# Designing a minibinder against an Acidithiobacillus DUF3887 protein

The starting design was a 63-residue minibinder that laid a strand and a helix against a DUF3887 domain-containing protein from Acidithiobacillus. All structures here were computed, and every effect on binding is a prediction drawn from them, not a measurement.

Target sequence: MLKRALIILLCSTAAPLFQNAWADSAKQCVVTAPGNTQKQFDRLMTALVHQDFKLWIKNADAQFTTAASAQSFQEMATSLDQKLGLQKHWTANYVTTLNEGKYQSGIWRLSMANGQQVLIQVTFAYNKVAGFHVL

Starting binder: MDAVLRIYFDLDASDPDELKREIEEAERKAREIARERGARVGFAFFGPVSDDTKRLSFFFDAA

A model of the two together, with the target as the first chain:
Amino acid sequence: MLKRALIILLCSTAAPLFQNAWADSAKQCVVTAPGNTQKQFDRLMTALVHQDFKLWIKNADAQFTTAASAQSFQEMATSLDQKLGLQKHWTANYVTTLNEGKYQSGIWRLSMANGQQVLIQVTFAYNKVAGFHVL
Amino acid sequence: MDAVLRIYFDLDASDPDELKREIEEAERKAREIARERGARVGFAFFGPVSDDTKRLSFFFDAA
């Protein structure tokens, strides 16, 4: 095993093989989304649910805004609702952050009323939305 | 998520007008491929894959 007693209290790196008593630690190690990224994720999901294009691009960078159009957004939002049931109750849980260059991406897990789970990646540059993907 | 076909376009234009033209051309190509395959364009996503490259992703459903 690792020599470091310091590792015993690792909330974010708990290994299942060592964790008969670590179930409570895993719950206590849930990380929150950094900065205001949870608020921005929530805004994007609200925009999808209500098909609100202005809200969709409210804090987006120029390239994301250029890629978006009201028509293509409406088609995407309609298709996602048809596939996932966004008008019904669903939940989202922050999973992790990925960094590459100037970009920071957050990953959220949606849990849908029909039992489906999907991962959403939102990418940020300088606190503006730069990308949105369903993984 | 179910999809019949997935198509990715990697775009490197930095000029907004050129980027818009690249996106429109990518959408035209995707809809043509979907028509040839008997599929519908379901949705598209956009975002960076590196500092210099953006990805436009199209997902298609059975017609």

Along the binder's second strand, Phe43 rested against target Met76, Ser79 and Lys83, while Phe45 met target Met76, Phe132, His133 and Val134. Binder Phe46 touched target Gln63, Phe64 and Ala67 and paired its backbone with that of Phe132, and binder Pro48 sat by target Tyr103. The binder's first helix lay across target Gln63, Thr66 and Ala67. Salt bridges joined binder Arg31 to target Glu75 and binder Asp61 to target Lys83.

Each candidate was made from the incumbent, the best design up to that point, and compared with it.

1. G42A+A44V increased predicted affinity greatly. Binder Ala44 had only grazed target Met76, whereas the larger valine settled against target Ser72. Binder position 42 kept its backbone hydrogen bond to target Ser79, and binder Arg31 gained contact with target Gln71. Valine suits strands and alanine is less flexible than glycine, so the pair may have steadied the binding strand. Both were carried forward.

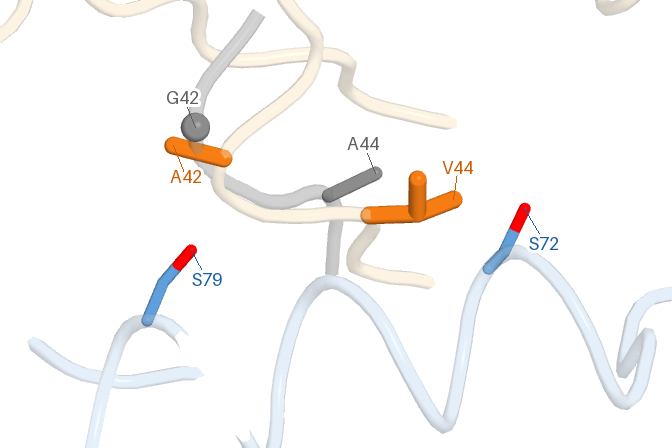
G42A+A44V beside target Ser72 and Ser79, with old side chains in gray, new ones in orange and target residues in blue. Only one of the repeated predictions is pictured each time, with dashes for its possible hydrogen bonds; some don't hold up in repeat predictions, and the text doesn't count them.

2. I23V+T53V was predicted to be advantageous. The smaller binder Val23 kept target Ala67 but gave up Thr66, which binder Leu19 now touched. Hydrogen bonds formed from binder Glu27 to target Ser69 and from the backbone of binder Ala13 to target Gln63, suggesting a better-seated helix. Binder position 53 made no lasting target contact in either form, though valine may have helped the fold. This candidate became the incumbent.

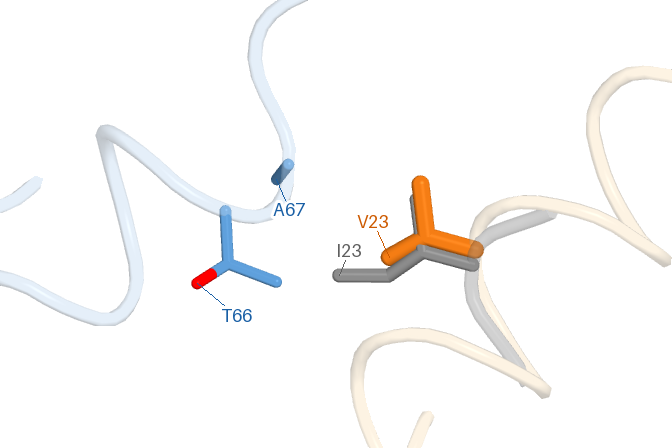
I23V beside target Thr66 and Ala67.

3. For V23Q+F46T, the predicted effect was strongly negative. Binder Val23 and Phe46 had both covered target Ala67, with the ring also reaching Gln63 and Phe64. The candidate could not be placed reliably on the target. Putting polar side chains on this largely nonpolar patch plausibly removed an anchor, although the cost of each replacement is unknown.

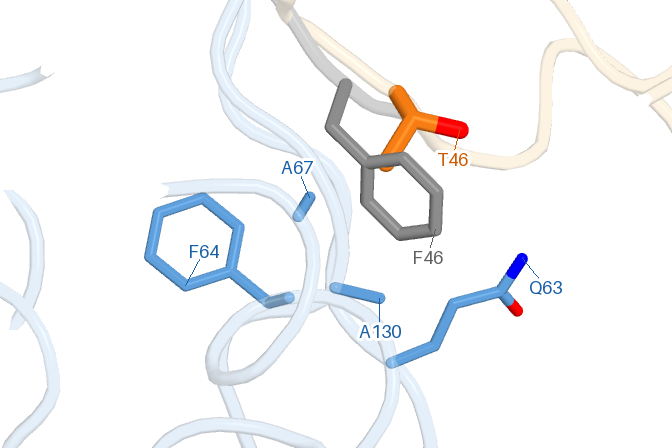
F46T with target Gln63, Phe64, Ala67 and Ala130.

4. Predicted affinity decreased sharply with R31E+V44L. Binder Arg31 had touched target Gln71, hydrogen-bonded to Ser72 and formed a salt bridge with Glu75. Glutamate held none of these contacts and was probably repelled by the target's like charge. Binder Leu44, despite its extra size, only brushed target Ser72 and Met76.

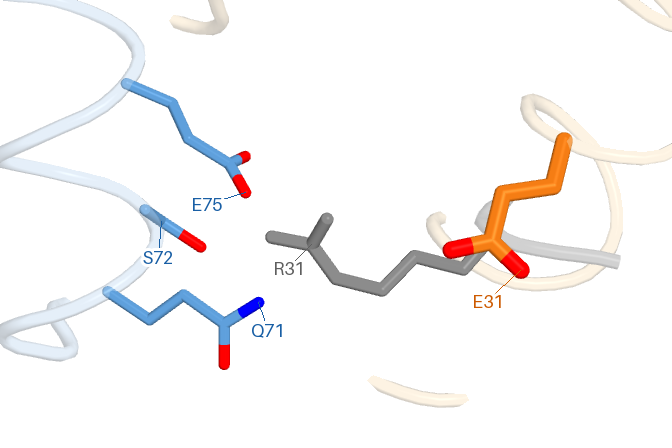
R31E near target Gln71, Ser72 and Glu75.

5. F43W+F45T was predicted to be tolerated, with little net change. Binder Thr45 kept only target His133 from the former ring's partners, but binder Trp43 picked up target Met76 and Val134 while leaving Ser79 and Leu80. Binder Met1 also gained target Leu80, Leu84 and Val118. These new contacts may have compensated for the missing phenylalanine. The incumbent stayed.

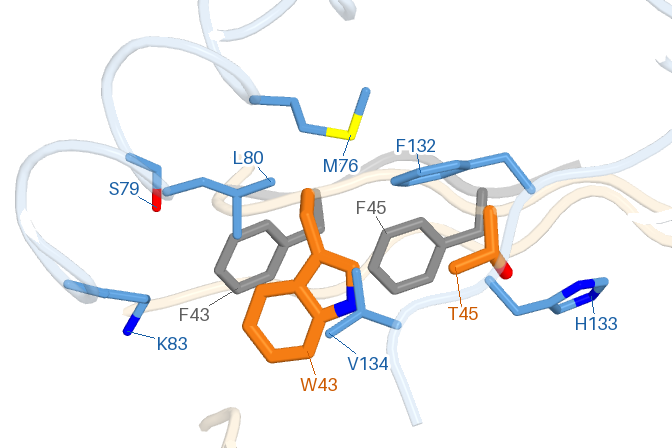
F43W+F45T among target Met76, Ser79, Leu80, Lys83, Phe132, His133 and Val134.

6. E27R+P48I was predicted to be highly damaging. Unlike proline, binder Ile48 had an amide hydrogen to donate, and it paired with the backbone of target Ala130, but it lost Thr123. Binder Arg27 kept a hydrogen bond to target Ser72 and dropped the one to Ser69, while binder Arg31 lost target Gln71 and Ser72. The neighboring arginines may have interfered with each other, or proline's shape may have mattered.

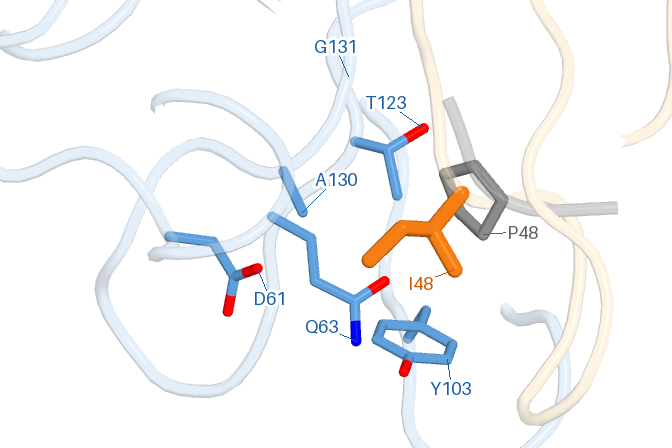
P48I with nearby target residues, including Tyr103, Thr123 and Ala130.

7. K20S+F45V brought a large decrease in predicted affinity. Binder Lys20 had leaned on target Thr66, and binder Phe45 had covered the patch around target Met76 and Val134. No dependable bound arrangement emerged with the shorter side chains. Threonine at position 45 had been tolerated alongside Trp43, so the trouble may have been losing the ring without compensation, losing Lys20, or both.

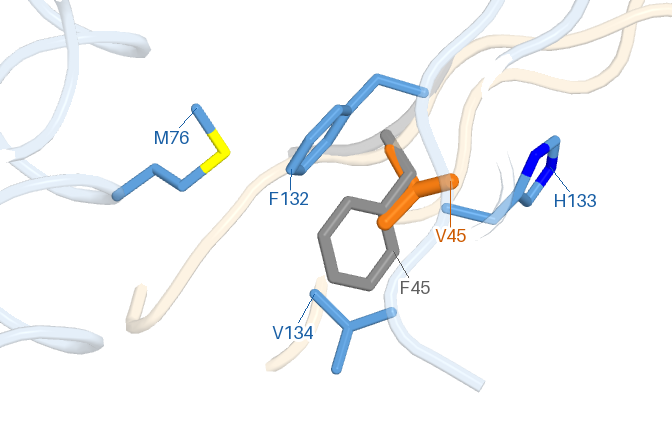
F45V with target Met76, Phe132, His133 and Val134.

8. The predicted effect of A42K+D61Y was strongly negative. Binder Lys42 preserved the backbone hydrogen bond to target Ser79, while binder Tyr61 lay against target Lys83 in place of the salt bridge. Removing an acid and adding a base probably made this part of the binder a poorer match for that lysine.

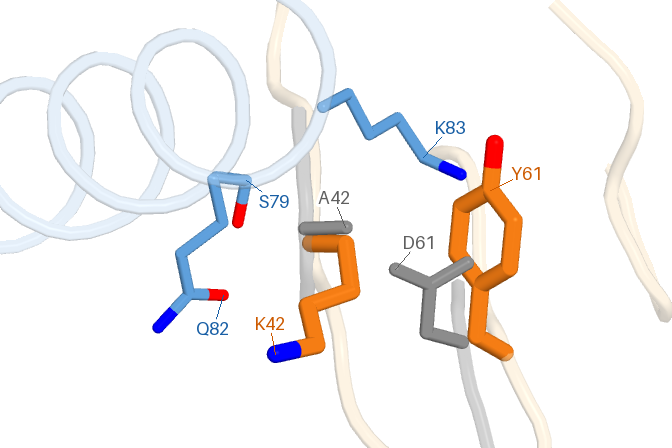
A42K+D61Y beside target Ser79, Gln82 and Lys83.

9. With A13P+P48A, predicted affinity decreased steeply. Binder Pro13 lost the backbone hydrogen bond to target Gln63 and scarcely reached that residue. Binder Ala48 stayed on target Tyr103 and added backbone hydrogen bonds to Thr123 and Ala130, yet the binder's helix lost contacts with target Thr66, Ser69 and Gln71. The local gains may have come at the expense of the helix's seating.

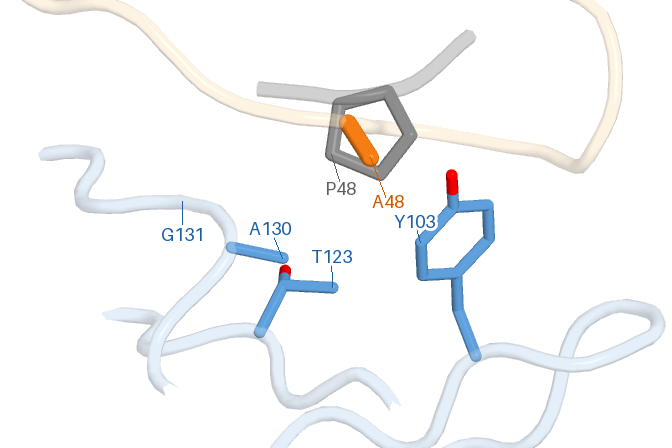
P48A with target Tyr103, Thr123, Ala130 and Gly131.

10. A13E+R31D was predicted to be severely damaging. The incumbent had held target Gln63 through binder Ala13 and target Glu75 through binder Arg31, but this candidate's placement was too uncertain to assign contacts. As with R31E, an acid facing target Glu75 was a likely liability, though binder Glu13 may have contributed.

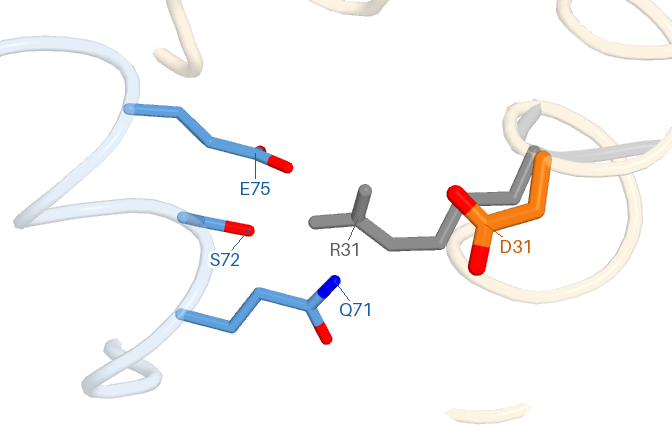
R31D, laid onto the earlier design's pose, near target Gln71, Ser72 and Glu75.

11. R40Y+F43D had a large negative predicted effect. Binder Tyr40 lost the arginine's hydrogen bond to target Ser79. Binder Asp43 made its own hydrogen bond to that serine and a salt bridge to target Lys83, but no longer covered Leu80. Those polar contacts apparently could not repay the combined loss of the arginine and a broad nonpolar ring.

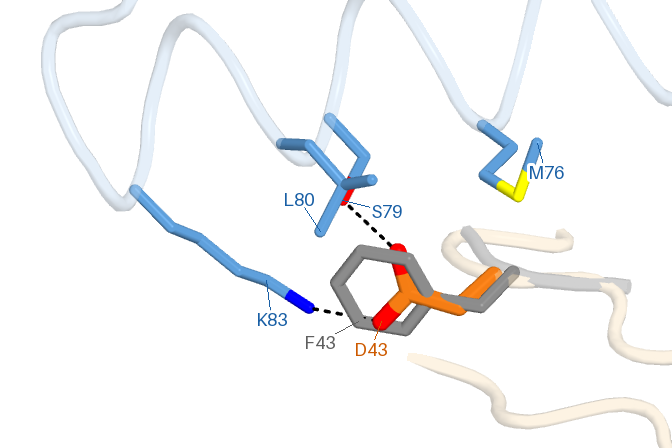
F43D among target Met76, Ser79, Leu80 and Lys83.

12. Predicted affinity decreased greatly with A42S+P48L. Binder Ser42 retained the backbone bond to target Ser79. Binder Leu48 touched target Tyr103 and Ala130, and its backbone bonded to Thr123, His133 and Ala130. Meanwhile binder Ala13, Lys20 and Glu27 lost links to target Gln63, Thr66 and Ser69, respectively. Again, tighter pairing at position 48 may have pulled the binder away elsewhere.

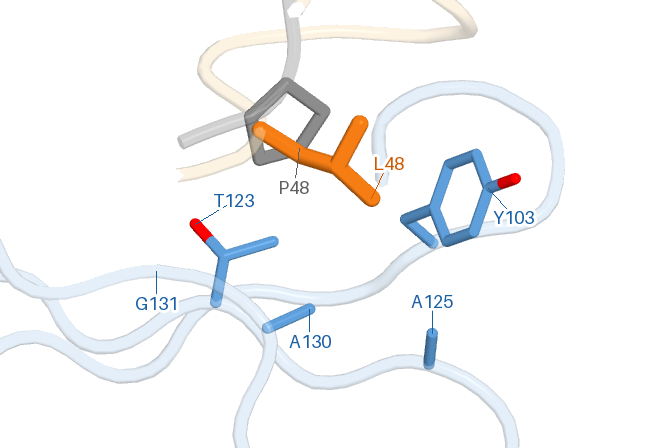
P48L with target Tyr103, Thr123, Ala125, Ala130 and Gly131.

13. A13G+V41I left predicted affinity essentially unchanged. Binder Gly13 gave up alanine's close fit against target Gln63 but kept the backbone hydrogen bond, which needs no side chain. Binder Ile41 skimmed target Glu75, as valine had, and also Ser79. Both side chains seemed peripheral, and neither replacement was carried forward.

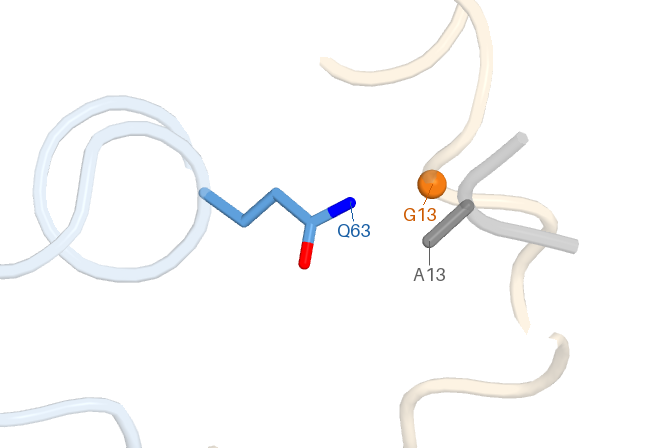
A13G beside target Gln63.

14. F46Y+S50I was predicted to be very damaging. Binder Tyr46 kept the backbone pairing with target Phe132, but its ring traded target Gln63 for Ala68. Binder position 50 still only grazed target Tyr103. Elsewhere, binder Val49 gained contacts, while binder Lys20, Asp51 and Lys54 lost theirs with target Thr66, Lys102 and Tyr103, respectively. Accommodating the added hydroxyl may have shifted the interface, although it was not tested alone.

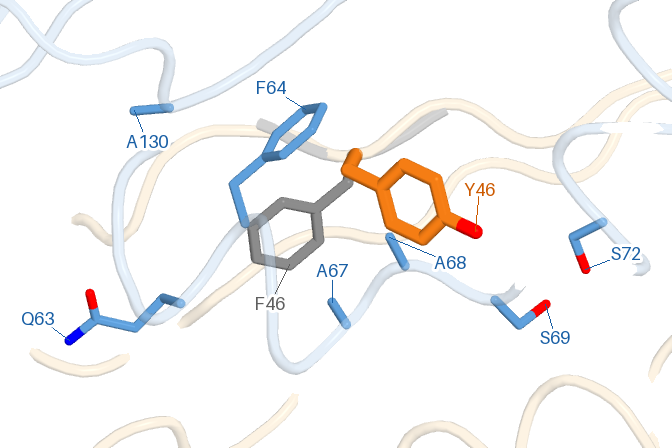
F46Y with surrounding target residues, including Gln63, Phe64, Ala67 and Ala68.

15. For V23K+R31H, the predicted effect was large and negative. No trustworthy model of the complex resulted. Lysine brought a long, charged side chain to where binder Val23 had met target Ala67. Histidine, shorter than arginine and mostly neutral, was unlikely to maintain the salt bridge to target Glu75. Either could have been responsible.

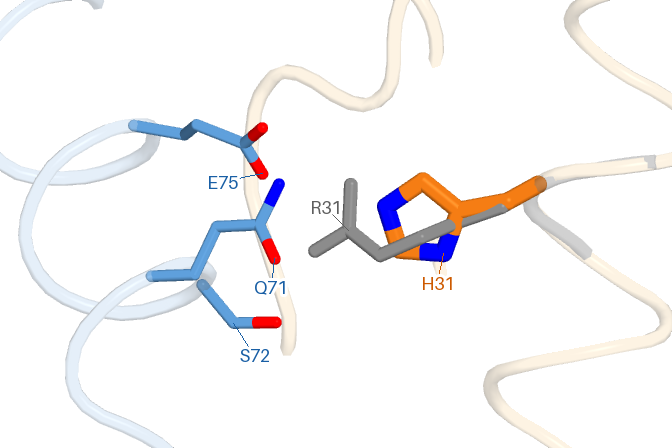
R31H, laid onto the earlier design's pose, near target Gln71, Ser72 and Glu75.

16. P16L+F59W increased predicted affinity. Neither binder position had made lasting contact before, but Leu16 now lay against target Ala62 and Gln63, and Trp59 against target His133. Binder Asp51 gained a hydrogen bond to the backbone of target Lys102, while binder Ala13 lost its bond to target Gln63. The larger side chains probably helped by extending the buried surface, and both were kept.

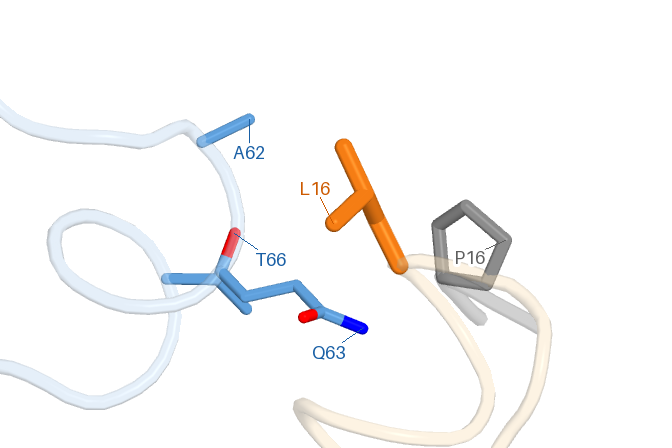
P16L beside target Ala62, Gln63 and Thr66.

That candidate was the best design overall. It carried P16L+I23V+G42A+A44V+T53V+F59W, with a confidently modeled interface and a predicted affinity far above that of the start.

Final binder: MDAVLRIYFDLDASDLDELKREVEEAERKAREIARERGARVAFVFFGPVSDDVKRLSFWFDAA

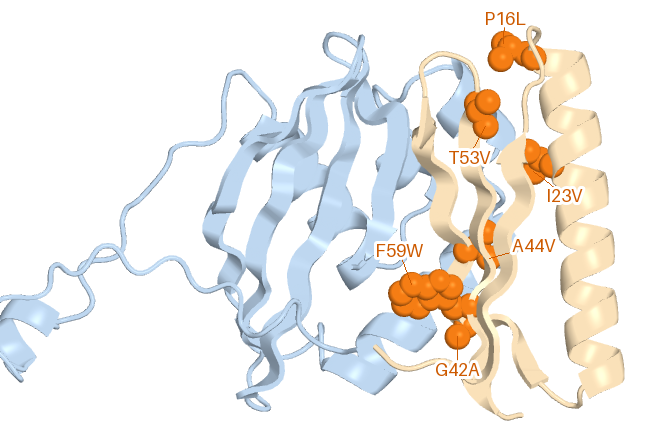
The whole final complex, with the target in pale blue, the binder in pale orange and side chains that differ from the start as orange spheres.

## What this target wants from a binder

The predictions favor a binding strand with aromatic anchors: binder Phe46 against target Phe64 and Ala67, and Phe43 and Phe45 over target Met76, Leu80 and Val134. A smaller residue at 45 was tolerated only alongside Trp43. Alanine at binder position 42 and valine at 44 suit this strand, as does Pro48 beside target Tyr103.

Around the strand, they favor a compact nonpolar residue at binder position 23, and complementary charges: binder Arg31 for target Glu75 and binder Asp61 for target Lys83. Binder Glu27 and Arg40 supply hydrogen bonds to target serines. Bulky nonpolar residues at binder positions 16 and 59 extend the interface toward target Ala62 and His133.

Because replacements came in pairs, these preferences remain inferences. The predictions argue against acids or histidine at binder position 31, long polar residues at 23, aspartate at 43, and threonine or tyrosine at 46. They also discourage trading Pro48 for extra backbone hydrogen bonds: every candidate that did so lost helix contacts and had much lower predicted affinity.